The starting design was a 117-residue nanobody (VHH), modelled against a glycine-rich loop and the neighbouring strands and helix of nucleoid-associated protein DWQ01_14125 from a Planctomycetota bacterium. All structures and binding effects described here were computed, not measured.

Target sequence: MAGSLGDLGGLLRQAQKMQRQVAELQEELNQRTFEGSAGGGAVTAKVSGARQILEIKIQPEVVNPEEVDLLEDLVSGAVREALRKAEESTQAEMQKVTGGMGLPGLM

Starting binder sequence: EVQLVESGGGLVQPGGSLTLSCAASGFTFSFYAMAWYRQAPGKKRELVAYIETDGTTGYMKSVKGRFTISRDNAKNSVYLQMNSLRAEDTAVYYCAAAESDSPETYWGQGTLVTVSS

The two are predicted to dock like this:
Amino acid sequence: MAGSLGDLGGLLRQAQKMQRQVAELQEELNQRTFEGSAGGGAVTAKVSGARQILEIKIQPEVVNPEEVDLLEDLVSGAVREALRKAEESTQAEMQKVTGGMGLPGLM
Amino acid sequence: EVQLVESGGGLVQPGGSLTLSCAASGFTFSFYAMAWYRQAPGKKRELVAYIETDGTTGYMKSVKGRFTISRDNAKNSVYLQMNSLRAEDTAVYYCAAAESDSPETYWGQGTLVTVSS
Repeated sequence: MAGSLGDLGGLLRQAQKMQRQVAELQEELNQRTFEGSAGGGAVTAKVSGARQILEIKIQPEVVNPEEVDLLEDLVSGAVREALRKAEESTQAEMQKVTGGMGLPGLM
Repeated sequence: EVQLVESGGGLVQPGGSLTLSCAASGFTFSFYAMAWYRQAPGKKRELVAYIETDGTTGYMKSVKGRFTISRDNAKNSVYLQMNSLRAEDTAVYYCAAAESDSPETYWGQGTLVTVSS
């Protein structure tokens, strides 16, 4: 095992490099935007990879005081779809960097 | 070129039924959410019903239980079955299509539905 001390130092440096690469990728992904829509485009939502809601656009055709439940469903649907895309994209990109090494809790 | 062509409109008595159809071309239909809007004279256009790519549907309150939206991806078509029609359903009905990755909405030219005695 004496010869493996240099191997341990190399493995530690490689793990630190991967951790830095993952952190840099996460910051890039946080800046990306993702869109979702509902009701055939009646409501659209834009979110970031950090799961922040950036924008909600509502078509005037669905703004009706007597149809508030429909609007609530459309807004919820659009945001949910945008967040789903952000999660799927983040997981896919992170999988490319980790290459099966597994860094649980980063996402 | 994207085209949406509505059909099935006409004159019908109160309590009657109509089926509207919308044939789509120029895009991959299964990637698009579809919707029906209507506009009565002197009123703003309003969303009537929608159907998402996964089949999820929604309706305005005044038509729920009377209207049914459906899609047939093999025929690139969306339908609106309208039952128990009322005078207030009189309007030009428009087919609309939207892709979830794009802010653009495509519109048909409309088909007139008149509910009158």

Numbering is sequential along each chain and follows no antibody scheme. Binder Y50 and E52 in CDR2 and A98 in CDR3 met the target stretch A38 to G40, with Y50 also reaching target L70 and L74 in the helix. Binder S100 and D101 engaged target K85, while the framework contacted target E61, V62 and E67.

## Variant 1: position 52

The first substitution was E to V at position 52 in CDR2, where the glutamate lay against target A38 and hydrogen-bonded to the backbone of target G39. Scoring suggested poorer binding, and the starting design remained the running best. No reliable pose emerged, so contacts could not explain the loss.

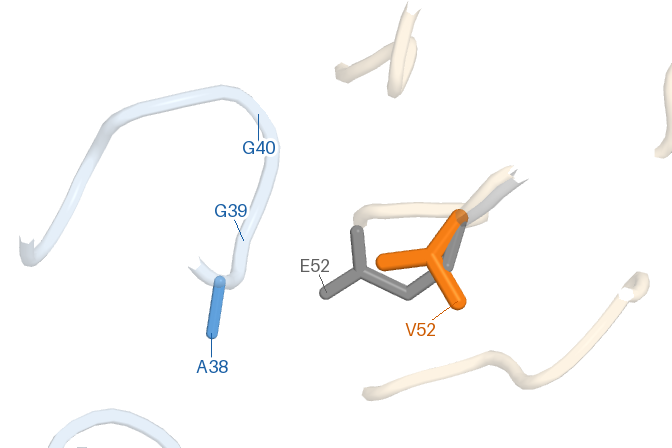
E to V at position 52, overlaid on the earlier pose near target A38, G39 and G40, with the old side chain gray, the new one orange and target residues blue. Here and below, any dashes link polar atoms that lie close in one sampled model; the discussion ignores those that don't recur across predictions.

## Variant 2: position 99

E to Y at position 99 replaced a CDR3 residue with no lasting target contact. This form was predicted to grip the target about as tightly as the running best and was not kept. The tyrosine found no steady partner either, which probably explained why exchanging a charge for a ring mattered little.

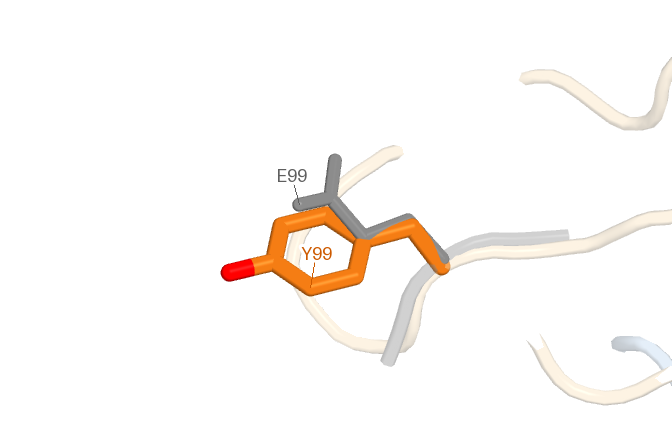
E to Y at position 99, with no target residue near enough to draw.

## Variant 3: positions 50 and 101

Y to R at position 50 was combined with D to Y at position 101. The original tyrosine rested on target G39, L70 and L74, and the aspartate formed a salt bridge with target K85. Compared with the running best, the variant showed a predicted loss of affinity and was dropped. It could not be placed reliably. A charge beside two leucines was plausibly unfavorable, but neither substitution was tested alone.

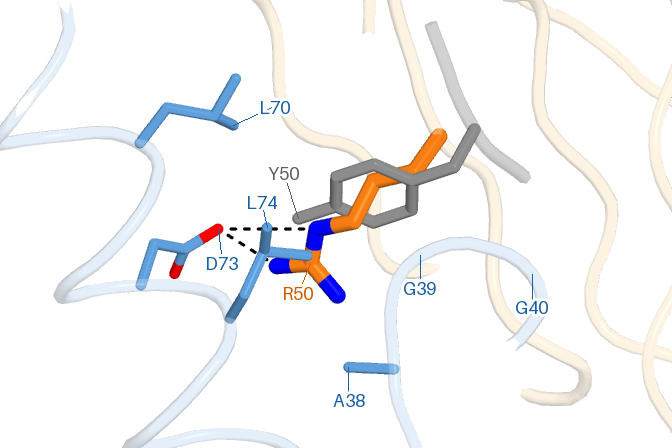
Y to R at position 50, near target G39, L70 and L74.

## Variant 4: positions 33 and 101

This variant carried A to G at position 33 in CDR1, which grazed target G40, and D to G at position 101, which paired with target K85. Much tighter binding was computed, and it became the running best.

Binder G33 still only grazed target G40, and G101 brushed target E35 and K85. Elsewhere, binder Y37 and T105 gained hydrogen bonds to the backbone of target G39 and G40, respectively, and binder L47 reached target L74, while binder S62 lost its bond to target E67. The small, flexible glycines may have let the binder settle closer, though their contributions could not be separated.

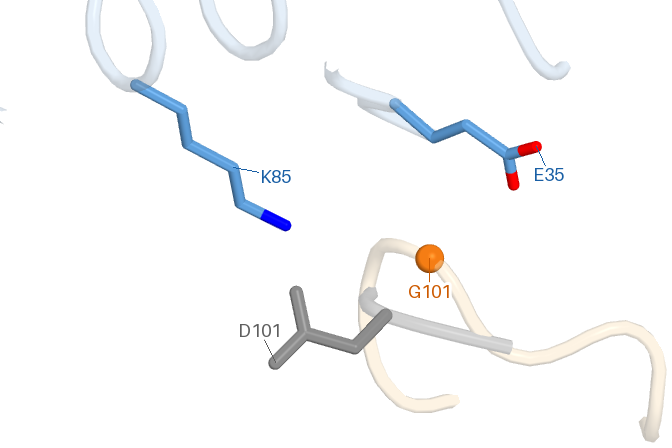
D to G at position 101, near target E35 and K85.

## Variant 5: positions 52 and 98

E to W at position 52 accompanied A to N at position 98. The glutamate contacted target A38 and G39, and the alanine sat against target G40. The pair rendered the binder far less potent in predicted binding and was discarded. Binder W52 spread over target S37, A38, G77 and E81, while N98 hydrogen-bonded to target S37 and touched G40 and G41. Despite these contacts, the larger side chains may have crowded the target loop.

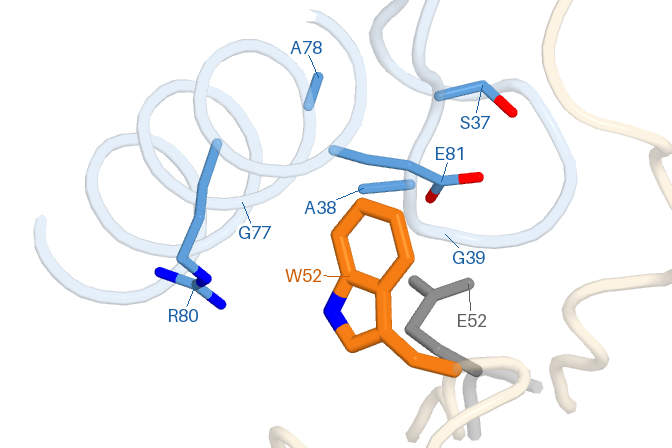
E to W at position 52, near target S37, A38, G77 and E81.

## Variant 6: positions 98 and 101

A to Q at position 98, beside target G40, came with G to N at position 101, which lightly touched target E35 and K85. Bearing both substitutions, the binder was expected to bind less strongly, and neither was kept. Binder Q98 stayed against target G40 and bonded to the backbone of target G41, while N101 hydrogen-bonded to target K85. Added bulk or lost flexibility may have outweighed the new bonds.

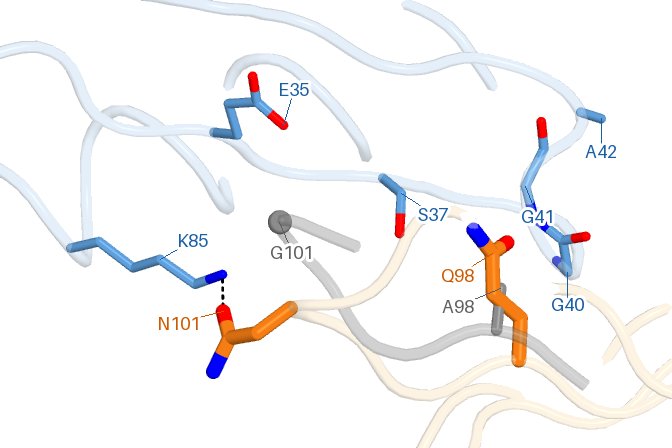
A to Q at position 98 and G to N at position 101, near target G40, G41 and K85.

## Variant 7: positions 52 and 59

Both substitutions lay in CDR2: E to I at position 52, which contacted target A38 and G39, and Y to M at position 59, which skimmed target L70. Scoring suggested essentially unchanged binding, so the running best stood. Binder I52 lacked the hydrogen bond but lay against target A38, G77 and E81, and M59 remained peripheral. Additional packing of binder A35, L47 and Y50 around target A38 and G39 may have offset the lost hydrogen bonding.

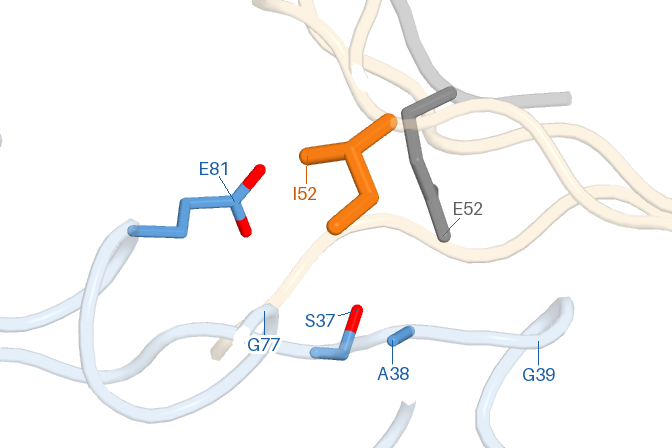
E to I at position 52, near target A38, G77 and E81.

## Variant 8: position 105

T to Q at position 105 altered a CDR3 residue that hydrogen-bonded to the backbone of target G40. The glutamine form was predicted to grip more tightly and became the running best. It kept that bond and added contact with target G41, although binder Y37 lost its bond to target G39. The longer polar side chain probably covered more of the loop, whose glycines leave the backbone accessible.

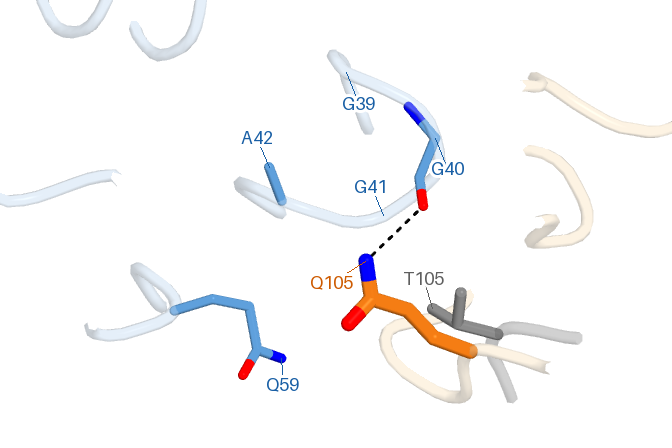
T to Q at position 105, near target G40, G41 and Q59.

## Variant 9: positions 50 and 100

Y to I at position 50 was paired with S to Y at position 100. The original tyrosine covered target G39, L70 and L74, and the serine now hydrogen-bonded to target E81 and K85. Relative to the running best, modelled affinity fell, and the pair was dropped.

Binder I50 kept the same neighbours, while Y100 leaned on target K85 without either hydrogen bond. The pose shifted: binder D54 gained a salt bridge with target R80, but binder A98 left target G40 and binder G101 lost a backbone bond to target S37. The lost hydrogen bonds or the smaller side chain at position 50 could have been responsible.

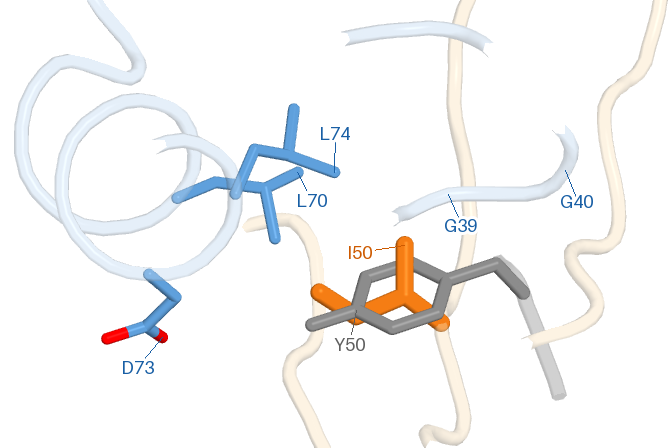
Y to I at position 50, near target G39, L70 and L74.

## Variant 10: positions 52 and 103

E to D at position 52 shortened the side chain contacting target A38 and G39, and P to S at position 103 replaced a CDR3 residue that grazed target T44. Tighter binding was computed, and both were carried forward. Binder D52 stayed against target A38 and bonded to the backbone of both G39 and G40, while the binder's S103 backbone bonded to target Q59. The shorter acid may have fitted the loop's amide groups better, and removing proline may have freed CDR3, but neither effect was isolated.

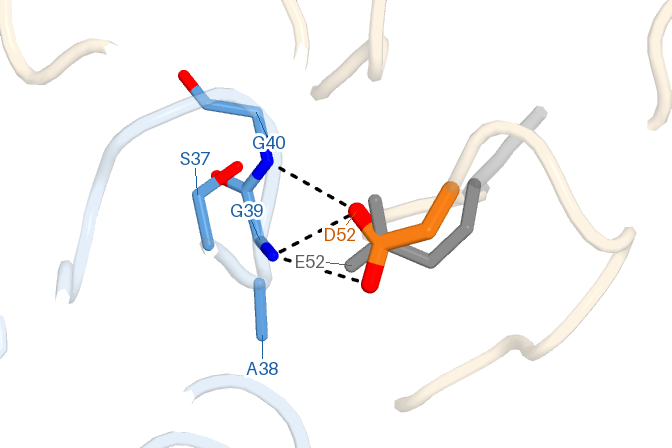
E to D at position 52, near target A38, G39 and G40.

## Variant 11: position 105

Q to R at position 105 replaced the glutamine contacting target G40 and G41. It left the binder neither clearly more nor less potent in predicted binding and was not adopted. The arginine touched target G41, hydrogen-bonded to target Q59 and formed a salt bridge with target E61. These gains were perhaps cancelled by loss of the bond to target G40 and of the one between binder S103 and target Q59.

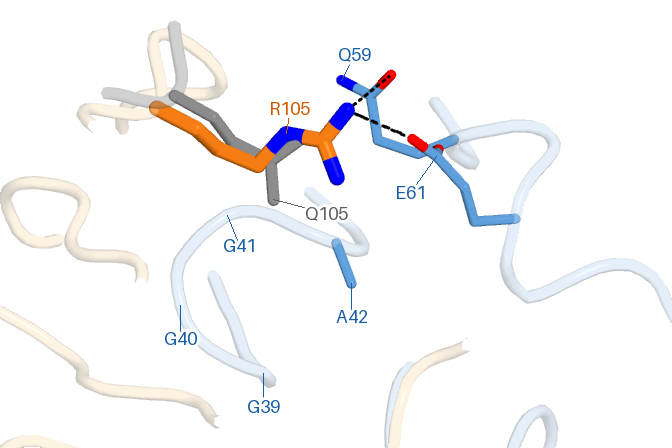
Q to R at position 105, near target G41, Q59 and E61.

## Variant 12: position 33

G to M at position 33 replaced the CDR1 glycine that only skimmed target G40. With this substitution, the binder was predicted to bind far less strongly, so glycine stayed. The methionine pressed against target S37, A38 and G40, and binder S100 lost its hydrogen bond to target K85. The long side chain probably occupied space that the target loop needed.

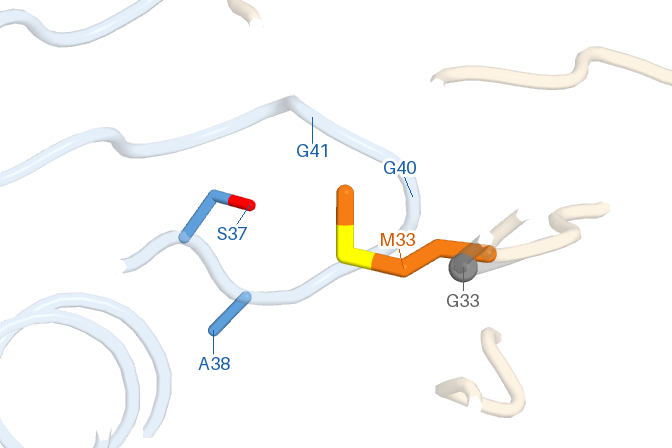
G to M at position 33, near target S37, A38 and G40.

## Variant 13: positions 52 and 53

D to F at position 52 was joined by T to R at position 53. The aspartate engaged target A38 to G40, and the threonine brushed target E81. Scoring suggested much poorer binding, and the variant was discarded. Binder F52 lay on target A38 and G77 without hydrogen bonds, and R53 remained marginal to target E81. Binder G101 and S103 also lost their backbone bonds. A bulky ring may have disturbed the fit around the loop, though the arginine could have contributed.

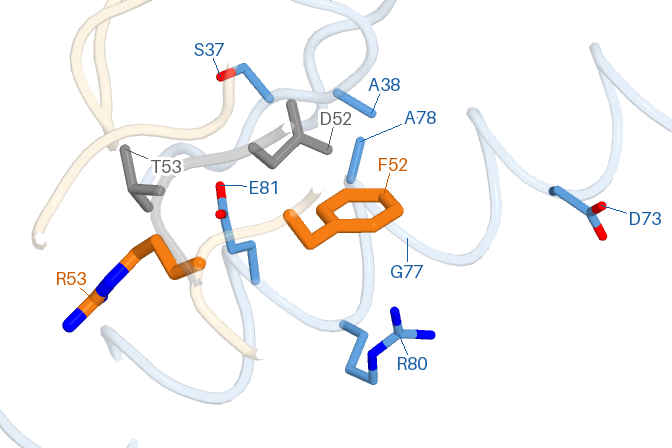
D to F at position 52 and T to R at position 53, near target A38, G77 and E81.

## Variant 14: positions 50 and 59

This variant combined Y to L at position 50, which covered target G39, L70 and L74, with Y to D at position 59, at the edge of target L70. It was modelled to grip far less tightly and was not kept. Binder L50 retained target G39 and L74 but lost L70, which binder D59 only grazed. Reduced cover of this hydrophobic patch, a charge beside it, or both were plausible causes.

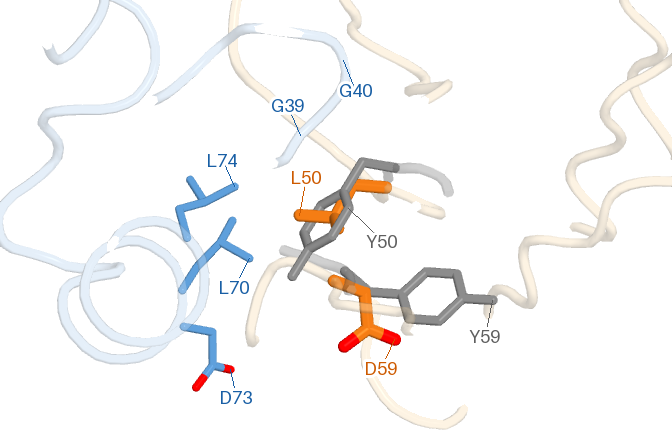
Y to L at position 50 and Y to D at position 59, near target G39, L70 and L74.

## Variant 15: positions 31 and 56

F to D at position 31 in CDR1 and T to I at position 56 in CDR2 changed residues without persistent target contacts. Against the running best, predicted affinity showed no clear change, and neither was retained. Both new residues also stayed clear of the target, which likely explained the tolerance.

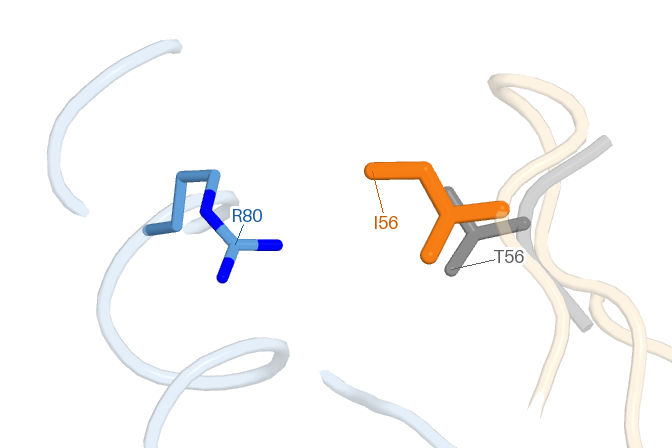
T to I at position 56, near target R80.

## Variant 16: position 101

G to H at position 101 replaced the glycine whose backbone bonded to target S37. Weaker binding was computed, and the running best stood. The histidine lost that bond and only brushed target E35 and K85. Binder S100 gained a backbone bond to target S37 but lost its bond to target E81. Glycine probably allowed a CDR3 shape that larger residues adopt less easily.

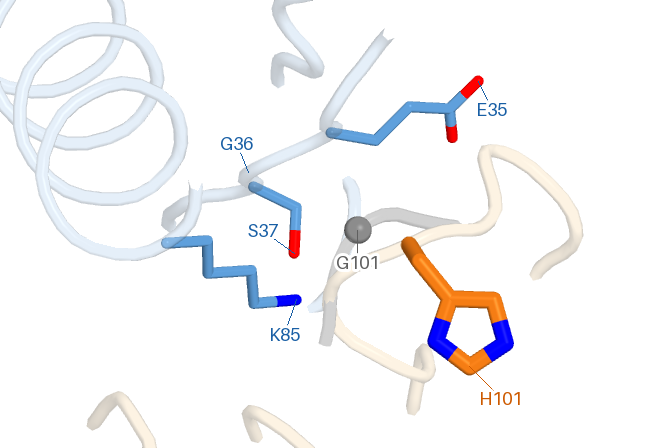
G to H at position 101, near target E35, S37 and K85.

## Variant 17: positions 52 and 101

D to N at position 52 came with G to V at position 101. The aspartate bonded to target G39 and G40, and the glycine to target S37. Together they made the binder less potent in predicted binding and were dropped. Binder N52 kept target A38 and G39 but lost the G40 bond, and V101 lost the bond to target S37. A neutral amide may have suited the loop less well, or the branched valine may have constrained CDR3.

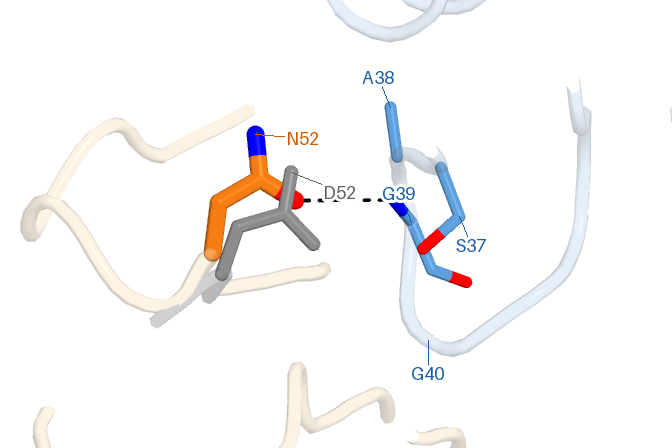
D to N at position 52, near target A38, G39 and G40.

## Variant 18: positions 59 and 102

Y to T at position 59, which skimmed target L70, accompanied S to H at position 102 in CDR3, which lightly touched target S37, G41 and T44. Bearing both, the binder was expected to bind with about the same strength, and the running best was retained. The contacts stayed equally faint, suggesting that neither side chain contributed much.

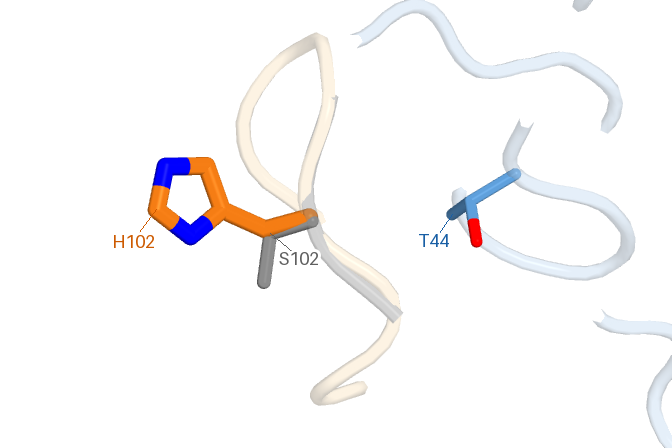
S to H at position 102, near target T44.

## The best design and what the predictions favored

Variant 10 was the best overall, with far stronger predicted binding than the start. It carried A to G at position 33, E to D at 52, D to G at 101, P to S at 103 and T to Q at 105.

Final binder sequence: EVQLVESGGGLVQPGGSLTLSCAASGFTFSFYGMAWYRQAPGKKRELVAYIDTDGTTGYMKSVKGRFTISRDNAKNSVYLQMNSLRAEDTAVYYCAAAESGSSEQYWGQGTLVTVSS

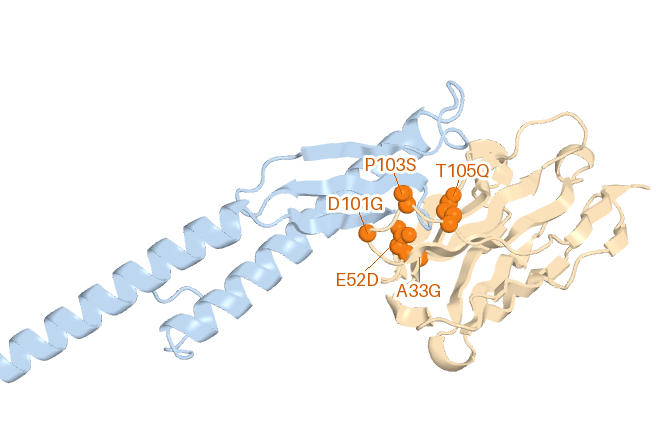
The whole final complex, with the target pale blue, the binder pale orange and side chains that differ from the start as orange spheres.

Its confidently modelled interface centred on the target backbone from S37 to G41. There, the predictions favored a short hydrogen-bond acceptor at binder position 52, a long polar side chain at 105 (glutamine, with arginine comparable), and small residues at 33, 98 and 101. Aromatic Y50 and hydrophobic L47 of the binder covered target L70 and L74. Binder S100 bonded to target E81 and K85, and the S103 backbone to target Q59. In the framework, R45 paired with target E61, and K61 bonded to target E66 and E67.

The predictions argued most directly against bulk at binder positions 33 and 101 and valine at 52. Variants with aromatics at 52 or 100, larger residues at 98, or replacements for Y50 also fared worse, although each carried a second substitution. Additional contacts alone did not reliably improve predicted binding, which favored leaving room for the target's glycine loop and hydrogen-bonding to its backbone.